Engineer: The target is the gliding motility lipoprotein GldH from Bacteroidota: MNDQKRLINGIISILNVNLILTAKLMKLRSISYTFIFLMLIVGFSACNNQHYFEQNKEIKAEKWSSNDRKTFQIDILDTNSLFNFYLNVRNTNEYPYANLYIFIESVFPDSAIARDTLELQLANMEGKWLGSGYGRYKYNSFILRKGMRFVQTGSYSFTLEQGMRQDSLIGISDVGIKLSYDDDK

The starting minibinder is: MDEIEKLKEYIKEKGASFEEAKEFAREFASENGMQAIFFRDEEGNLIVNFVKPDGEYFELKVPF

In silico complex, binder last:
């Protein structure tokens, strides 16, 4: 039993649901072959990092509405590799708080749903931004789970929304998700 | 990291609440040039992931 994988709750918590049935619809024998093909495509297209997936979405006018949900869909074909799961946030100097609460909703290939509340530290106790960058933008990458393995192939959906209880939260310009292979470099 | 275990012991010795434990962890992150993310697992434990600018990370788990 892997308690740490269950601690990010929404990502792995449904390991015991009908994996075989879902895999049969996707032709289990072709999963590794399709993954190798997708790896070649990603490597050919991306040319840089060991990312399986990275997408960042702009928040219009840097004003994150309480009703503005950012959804990321990740197709997982590899159930053998270990991955690192990251949350990306770019804040501006106008962000008025040291912390940012994020609600994340995870929808799994079998339609199971998990919800988590995350608190991100954007500034230290002196009010100094912790993100990288020289200008008005500060880039933050938070690791949510290191060394996780997906046990279901299929489409995963992750939805982010701000949890600061404000109709319009100023000072967040982008949010995103990154999934990278867990191999040390 | 030995300092993570010392922080965990300190939090337990103080009988810190969930919010106090987050405060101690936030101070620790600041003192060590790290950035923290906080969440609660399904058993109610506080989970803190600390990340350095070079990508190295450390995990703190405090039962509650």

Analyst: All structures and outcomes here are computed predictions, with no experimental check.

Engineer: What is your verdict on changing the binder's arginine 26 to histidine: a help, a hindrance, or neither?

Analyst: A predicted hindrance. Arg26, in the second helix, forms a salt bridge with the target's Glu119. Histidine instead rests against the target's Gln121 and hydrogen bonds to it. Shorter and mostly uncharged, it probably cannot make up for the lost charge pairing.

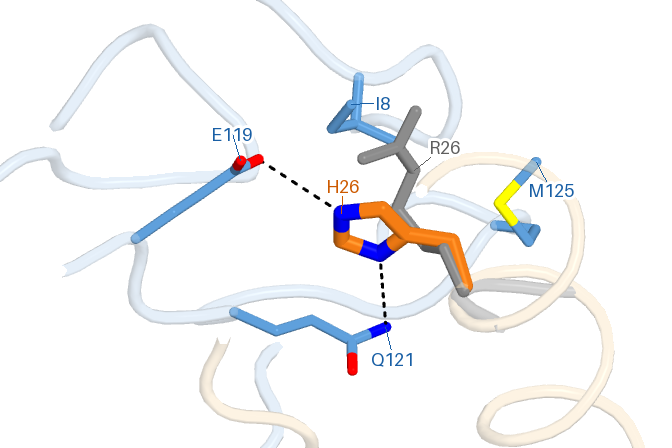
Arginine 26 to histidine near target Glu119 and Gln121, with the old binder laid onto the new pose, the old side chain gray, the new one orange and target residues blue. In every panel, a dashed line is a polar contact in that particular model; the text counts only contacts that most of the models share.

Engineer: What happens to binding in the glutamate 23 to proline variant?

Analyst: It is predicted to fall sharply. Glu23 only grazes the target's Met125, and proline makes no lasting contact. The binder's Ile37 also loses touch with the target's Leu118. The likelier cause, though, is the backbone: proline lacks an amide hydrogen and may distort the second helix.

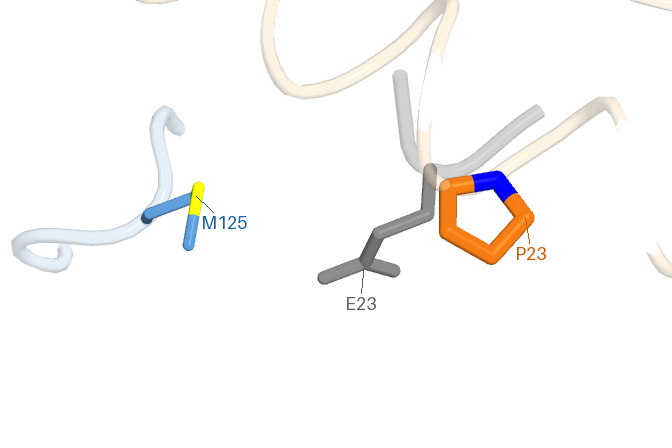
Glutamate 23 to proline, with target Met125.

Engineer: Compare the glutamate 27 to valine variant with the parent, the best design so far. Which binds more tightly?

Analyst: Neither; they look equivalent in the predictions. Both side chains lie against the target's Met125 from the second helix, so that contact seems not to need a negative charge. Glu27 stays.

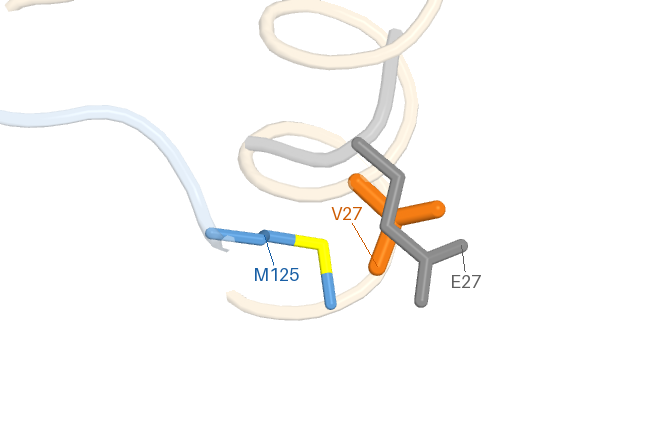
Glutamate 27 to valine, with target Met125.

Engineer: Would the glutamate 27 to lysine variant bind less well than the parent?

Analyst: No, it is expected to bind about as well. Lysine also meets the target's Met125, presumably through its hydrocarbon stem. Even reversing the charge makes little difference, and the parent is unchanged.

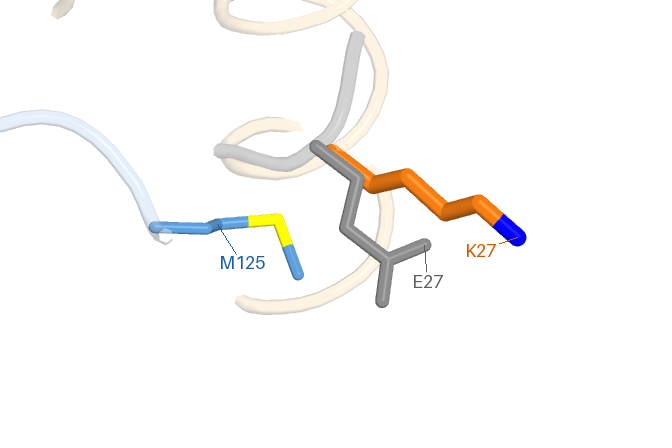
Glutamate 27 to lysine, with target Met125.

Engineer: Would tyrosine 57 to isoleucine help or hurt the interaction?

Analyst: Hurt, and badly, by prediction. Tyr57, on the binder's third strand, lies against the target's Ile143 and Lys146. The variant cannot be placed reliably on the target, so its contacts are unknown. A broad aromatic ring may cover that surface in a way the smaller, branched isoleucine cannot.

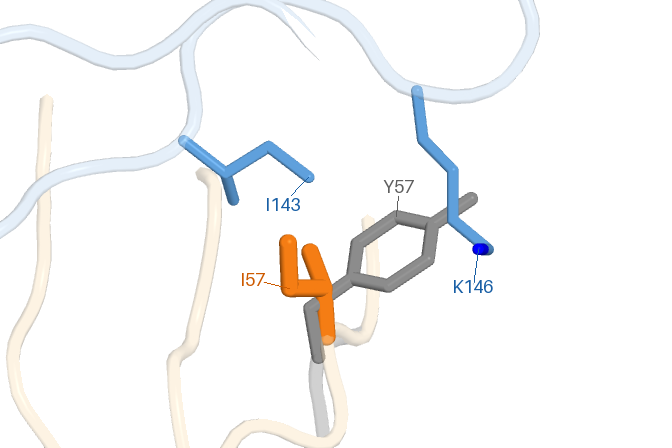
Tyrosine 57 to isoleucine, laid onto the parent's pose beside target Ile143 and Lys146.

Engineer: How do you judge arginine 26 to lysine: a help, a hindrance, or neither?

Analyst: A predicted help, and this variant becomes the parent. Lysine keeps the salt bridge with the target's Glu119 that histidine gives up, which suggests a positive charge suits this position. Arginine makes that bridge too, so the contacts do not explain the gain.

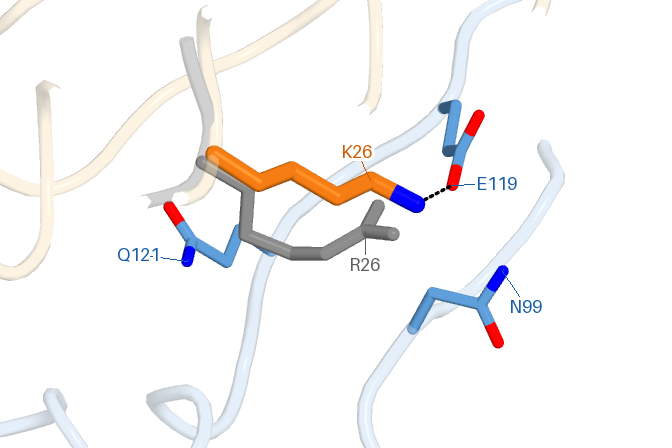
Arginine 26 to lysine, with target Asn99, Glu119 and Gln121.

Engineer: What does isoleucine 37 to valine do to binding?

Analyst: Predicted binding goes up, so Val37 joins Lys26 in the parent. From the first strand, Ile37 touches a hydrophobic patch formed by the target's Leu118, Leu120, Phe142 and Leu144. Valine lets go of Leu118 and keeps the rest. It has the same strand-friendly branching with one carbon fewer, and may simply fit more comfortably.

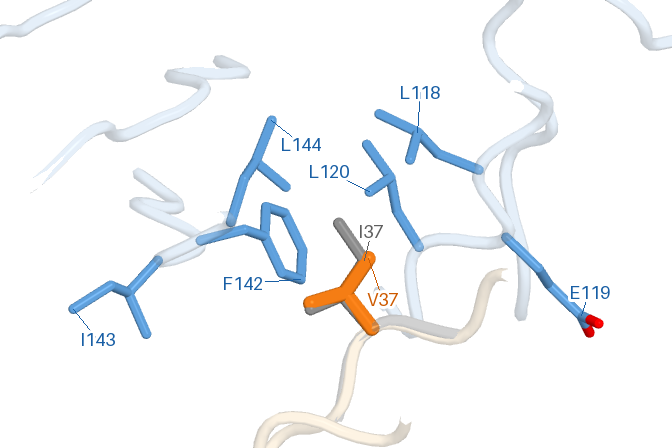
Isoleucine 37 to valine, with target Leu118, Leu120, Phe142 and Leu144.

Engineer: Which binds more tightly, the glycine 33 to asparagine variant or this new parent?

Analyst: Neither, as modelled. Position 33 sits in a binder loop, where neither residue keeps up any contact with the target. The loop apparently has room for a side chain but gains nothing from this one, and glycine stays.

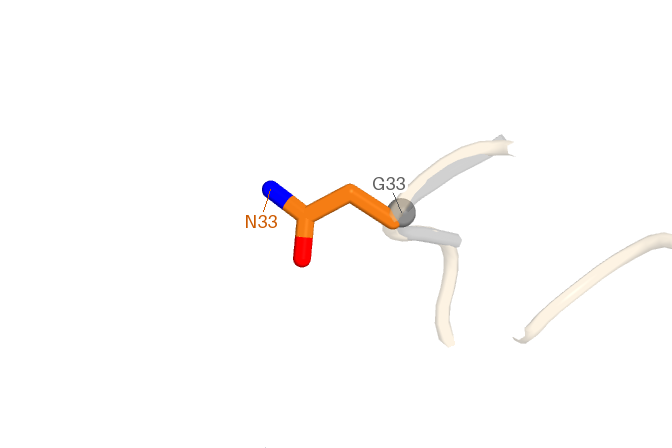
Glycine 33 to asparagine, with no target residue close enough to draw.

Engineer: Would the phenylalanine 38 to arginine variant bind less well than the parent?

Analyst: Yes, far less well in the prediction. Phe38, in the first strand, pairs its backbone with that of the target's Glu119 and also leans against that residue. Arginine might seem a natural partner for glutamate, yet no dependable bound arrangement emerges. The ring may be needed to hold the pairing strand in place.

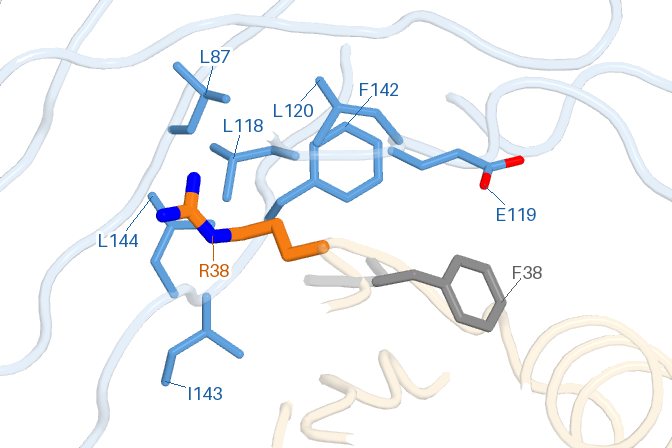
Phenylalanine 38 to arginine, laid onto the parent's pose near target Leu118, Glu119 and Leu120.

Engineer: Does changing lysine 26 to arginine help or hurt, now that Val37 is present?

Analyst: Neither, really; computed binding is about level, and Lys26 stays. Both form the salt bridge with the target's Glu119. Lysine's earlier advantage does not reappear in this background, so the safer inference is that the charge matters more than which of the two supplies it.

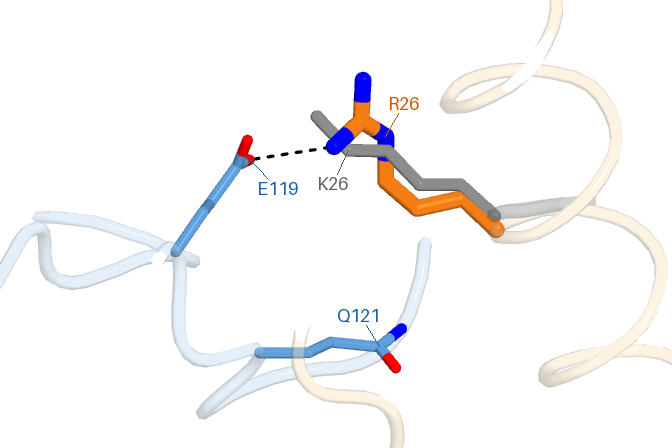
Lysine 26 to arginine, with target Glu119 and Gln121.

Engineer: What is your verdict on arginine 40 to tyrosine?

Analyst: A large predicted hindrance. Arg40, in the first strand, only brushes the target's Asp116 and Thr117. Tyrosine adds a backbone hydrogen bond with target Thr117 and a hydrogen bond to target Glu119, while the binder's Phe39 reaches target Leu144. However, the binder's Gln35 loses its hydrogen bonds to the target's Gln121 backbone and Asn140, and its contact with Leu130. Gains at one end of the strand seem to cost more valuable contacts at the other.

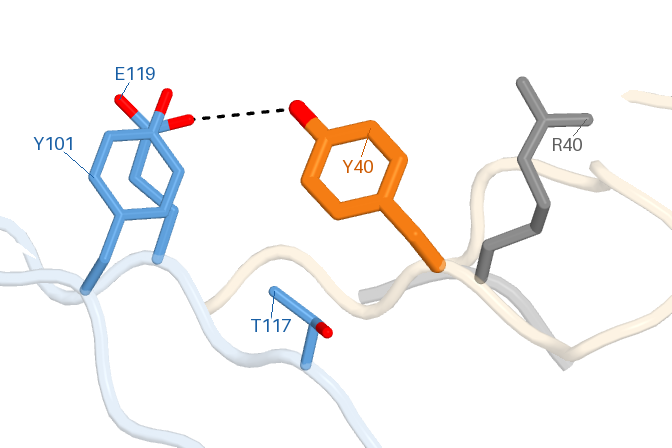
Arginine 40 to tyrosine, with target Tyr101, Thr117 and Glu119.

Engineer: What happens to binding with phenylalanine 24 to isoleucine?

Analyst: It is expected to stay put. Neither residue engages the target steadily from this spot in the second helix, and the binder seems to tolerate one hydrophobic side chain in place of another. The parent keeps Phe24.

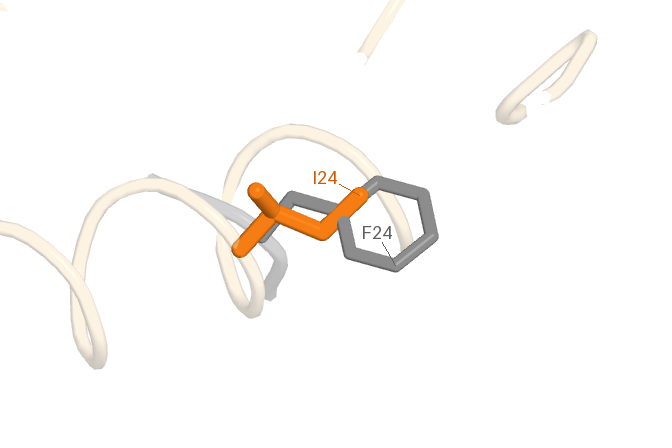
Phenylalanine 24 to isoleucine, with no target residue near enough to show.

Engineer: Between the phenylalanine 39 to proline variant and the parent, which is the tighter binder?

Analyst: The parent, by a wide predicted margin. Proline still touches the target's Leu118, as Phe39 does, and the binder's Lys26 and Ala36 gain contacts with target Gln121. But the binder's Val37 comes away from target Leu144. Proline's constrained backbone probably bends the first strand, which has to lie alongside the target's own.

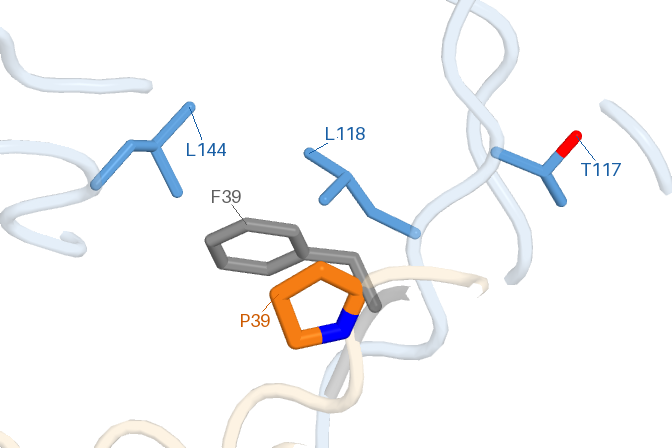
Phenylalanine 39 to proline, with target Thr117, Leu118 and Leu144.

Engineer: Would glutamine 35 to lysine weaken binding relative to the parent?

Analyst: Yes, predicted binding is much weaker. Lysine keeps this first-strand position's contact with the target's Leu130 and hydrogen bond to Asn140, but loses the hydrogen bond to the target's Gln121 backbone and the contact with Phe142. Glutamine's neutral amide both donates and accepts hydrogen bonds, whereas lysine's charged tip only donates, which may suit this partly hydrophobic site poorly.

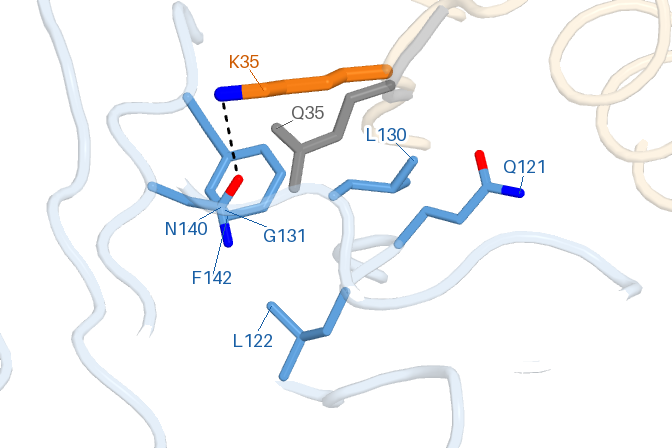
Glutamine 35 to lysine, with target Gln121, Leu130, Asn140 and Phe142.

Engineer: Would phenylalanine 39 to tyrosine help or hurt?

Analyst: Neither, according to the prediction. Either ring sits against the target's Leu118, and the added hydroxyl finds no new partner on the target. The replacement is not carried forward.

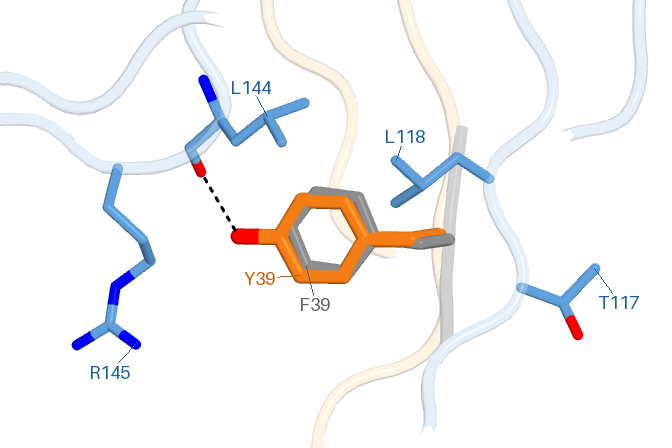
Phenylalanine 39 to tyrosine, with target Thr117, Leu118, Leu144 and Arg145.

Engineer: Is lysine 22 to leucine a help, a hindrance, or neither?

Analyst: A hindrance to modelled binding. Lys22, in the second helix, shares the target's Glu119 as a salt-bridge partner with the binder's Lys26. Leucine has no charge and hardly reaches that glutamate, so losing the bridge is the likely cost.

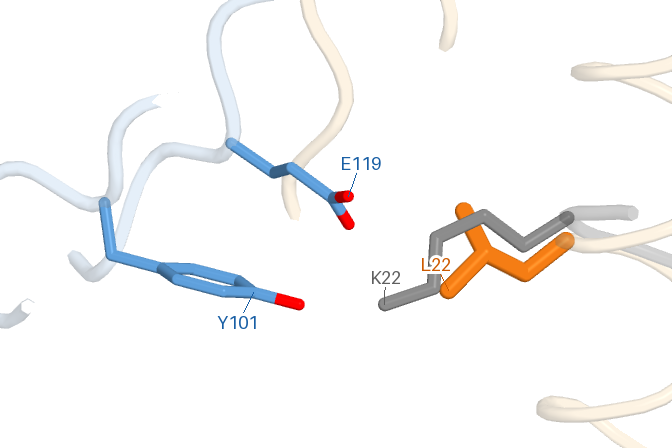
Lysine 22 to leucine, with target Tyr101 and Glu119.

Engineer: How does binding change in the phenylalanine 39 to methionine variant?

Analyst: It is predicted to hold steady, and Phe39 stays. Methionine preserves the contact with the target's Leu118. Taken with tyrosine and proline, this suggests the position needs no aromatic ring, just a largely hydrophobic residue compatible with a strand.

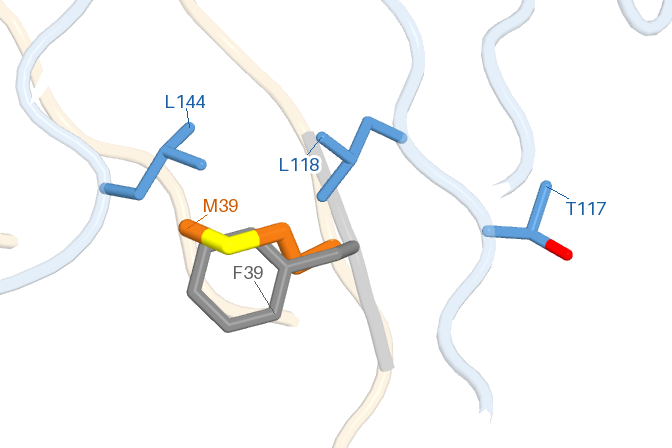
Phenylalanine 39 to methionine, with target Thr117, Leu118 and Leu144.

Engineer: Which design comes out best overall?

Analyst: The one carrying arginine 26 to lysine and isoleucine 37 to valine. It is predicted to bind better than the starting design, and its interface is modelled with confidence.

Its sequence is: MDEIEKLKEYIKEKGASFEEAKEFAKEFASENGMQAVFFRDEEGNLIVNFVKPDGEYFELKVPF

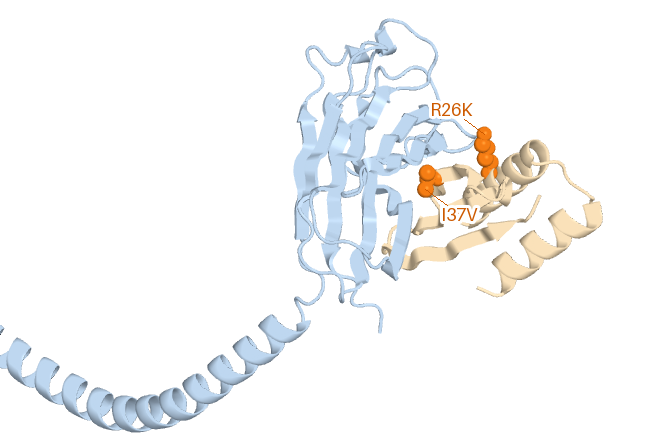
The final complex, with the target pale blue, the binder pale orange and the replaced side chains, Lys26 and Val37, as orange spheres.

Engineer: So what does this target want from a binder?

Analyst: The predictions favor a binder strand that pairs with the target's, through backbone hydrogen bonds from Ala36 to target Gln121 and from Phe38 to target Glu119. Along that strand, they favor glutamine at 35 for its hydrogen bonds, a compact valine at 37 against the target's Leu120, Phe142 and Leu144, and phenylalanine kept at 38. Position 39 can cover target Leu118 with phenylalanine, tyrosine or methionine.

Around the strand, they favor positive side chains at binder positions 22 and 26, facing target Glu119, and the ring of Tyr57 against target Ile143 and Lys146. The binder's Asn49 hydrogen bonds to the backbone of target Ile143 and Leu144, though no variant tests its importance. Binder positions 24, 27 and 33 tolerate the replacements tried.

The predictions argue against proline in the second helix or pairing strand, removing the charges that face Glu119, lysine at 35, and trading the rings at 38 and 57 for arginine and isoleucine respectively. They also disfavor tyrosine at 40, where new hydrogen bonds come at the expense of those made by the binder's Gln35.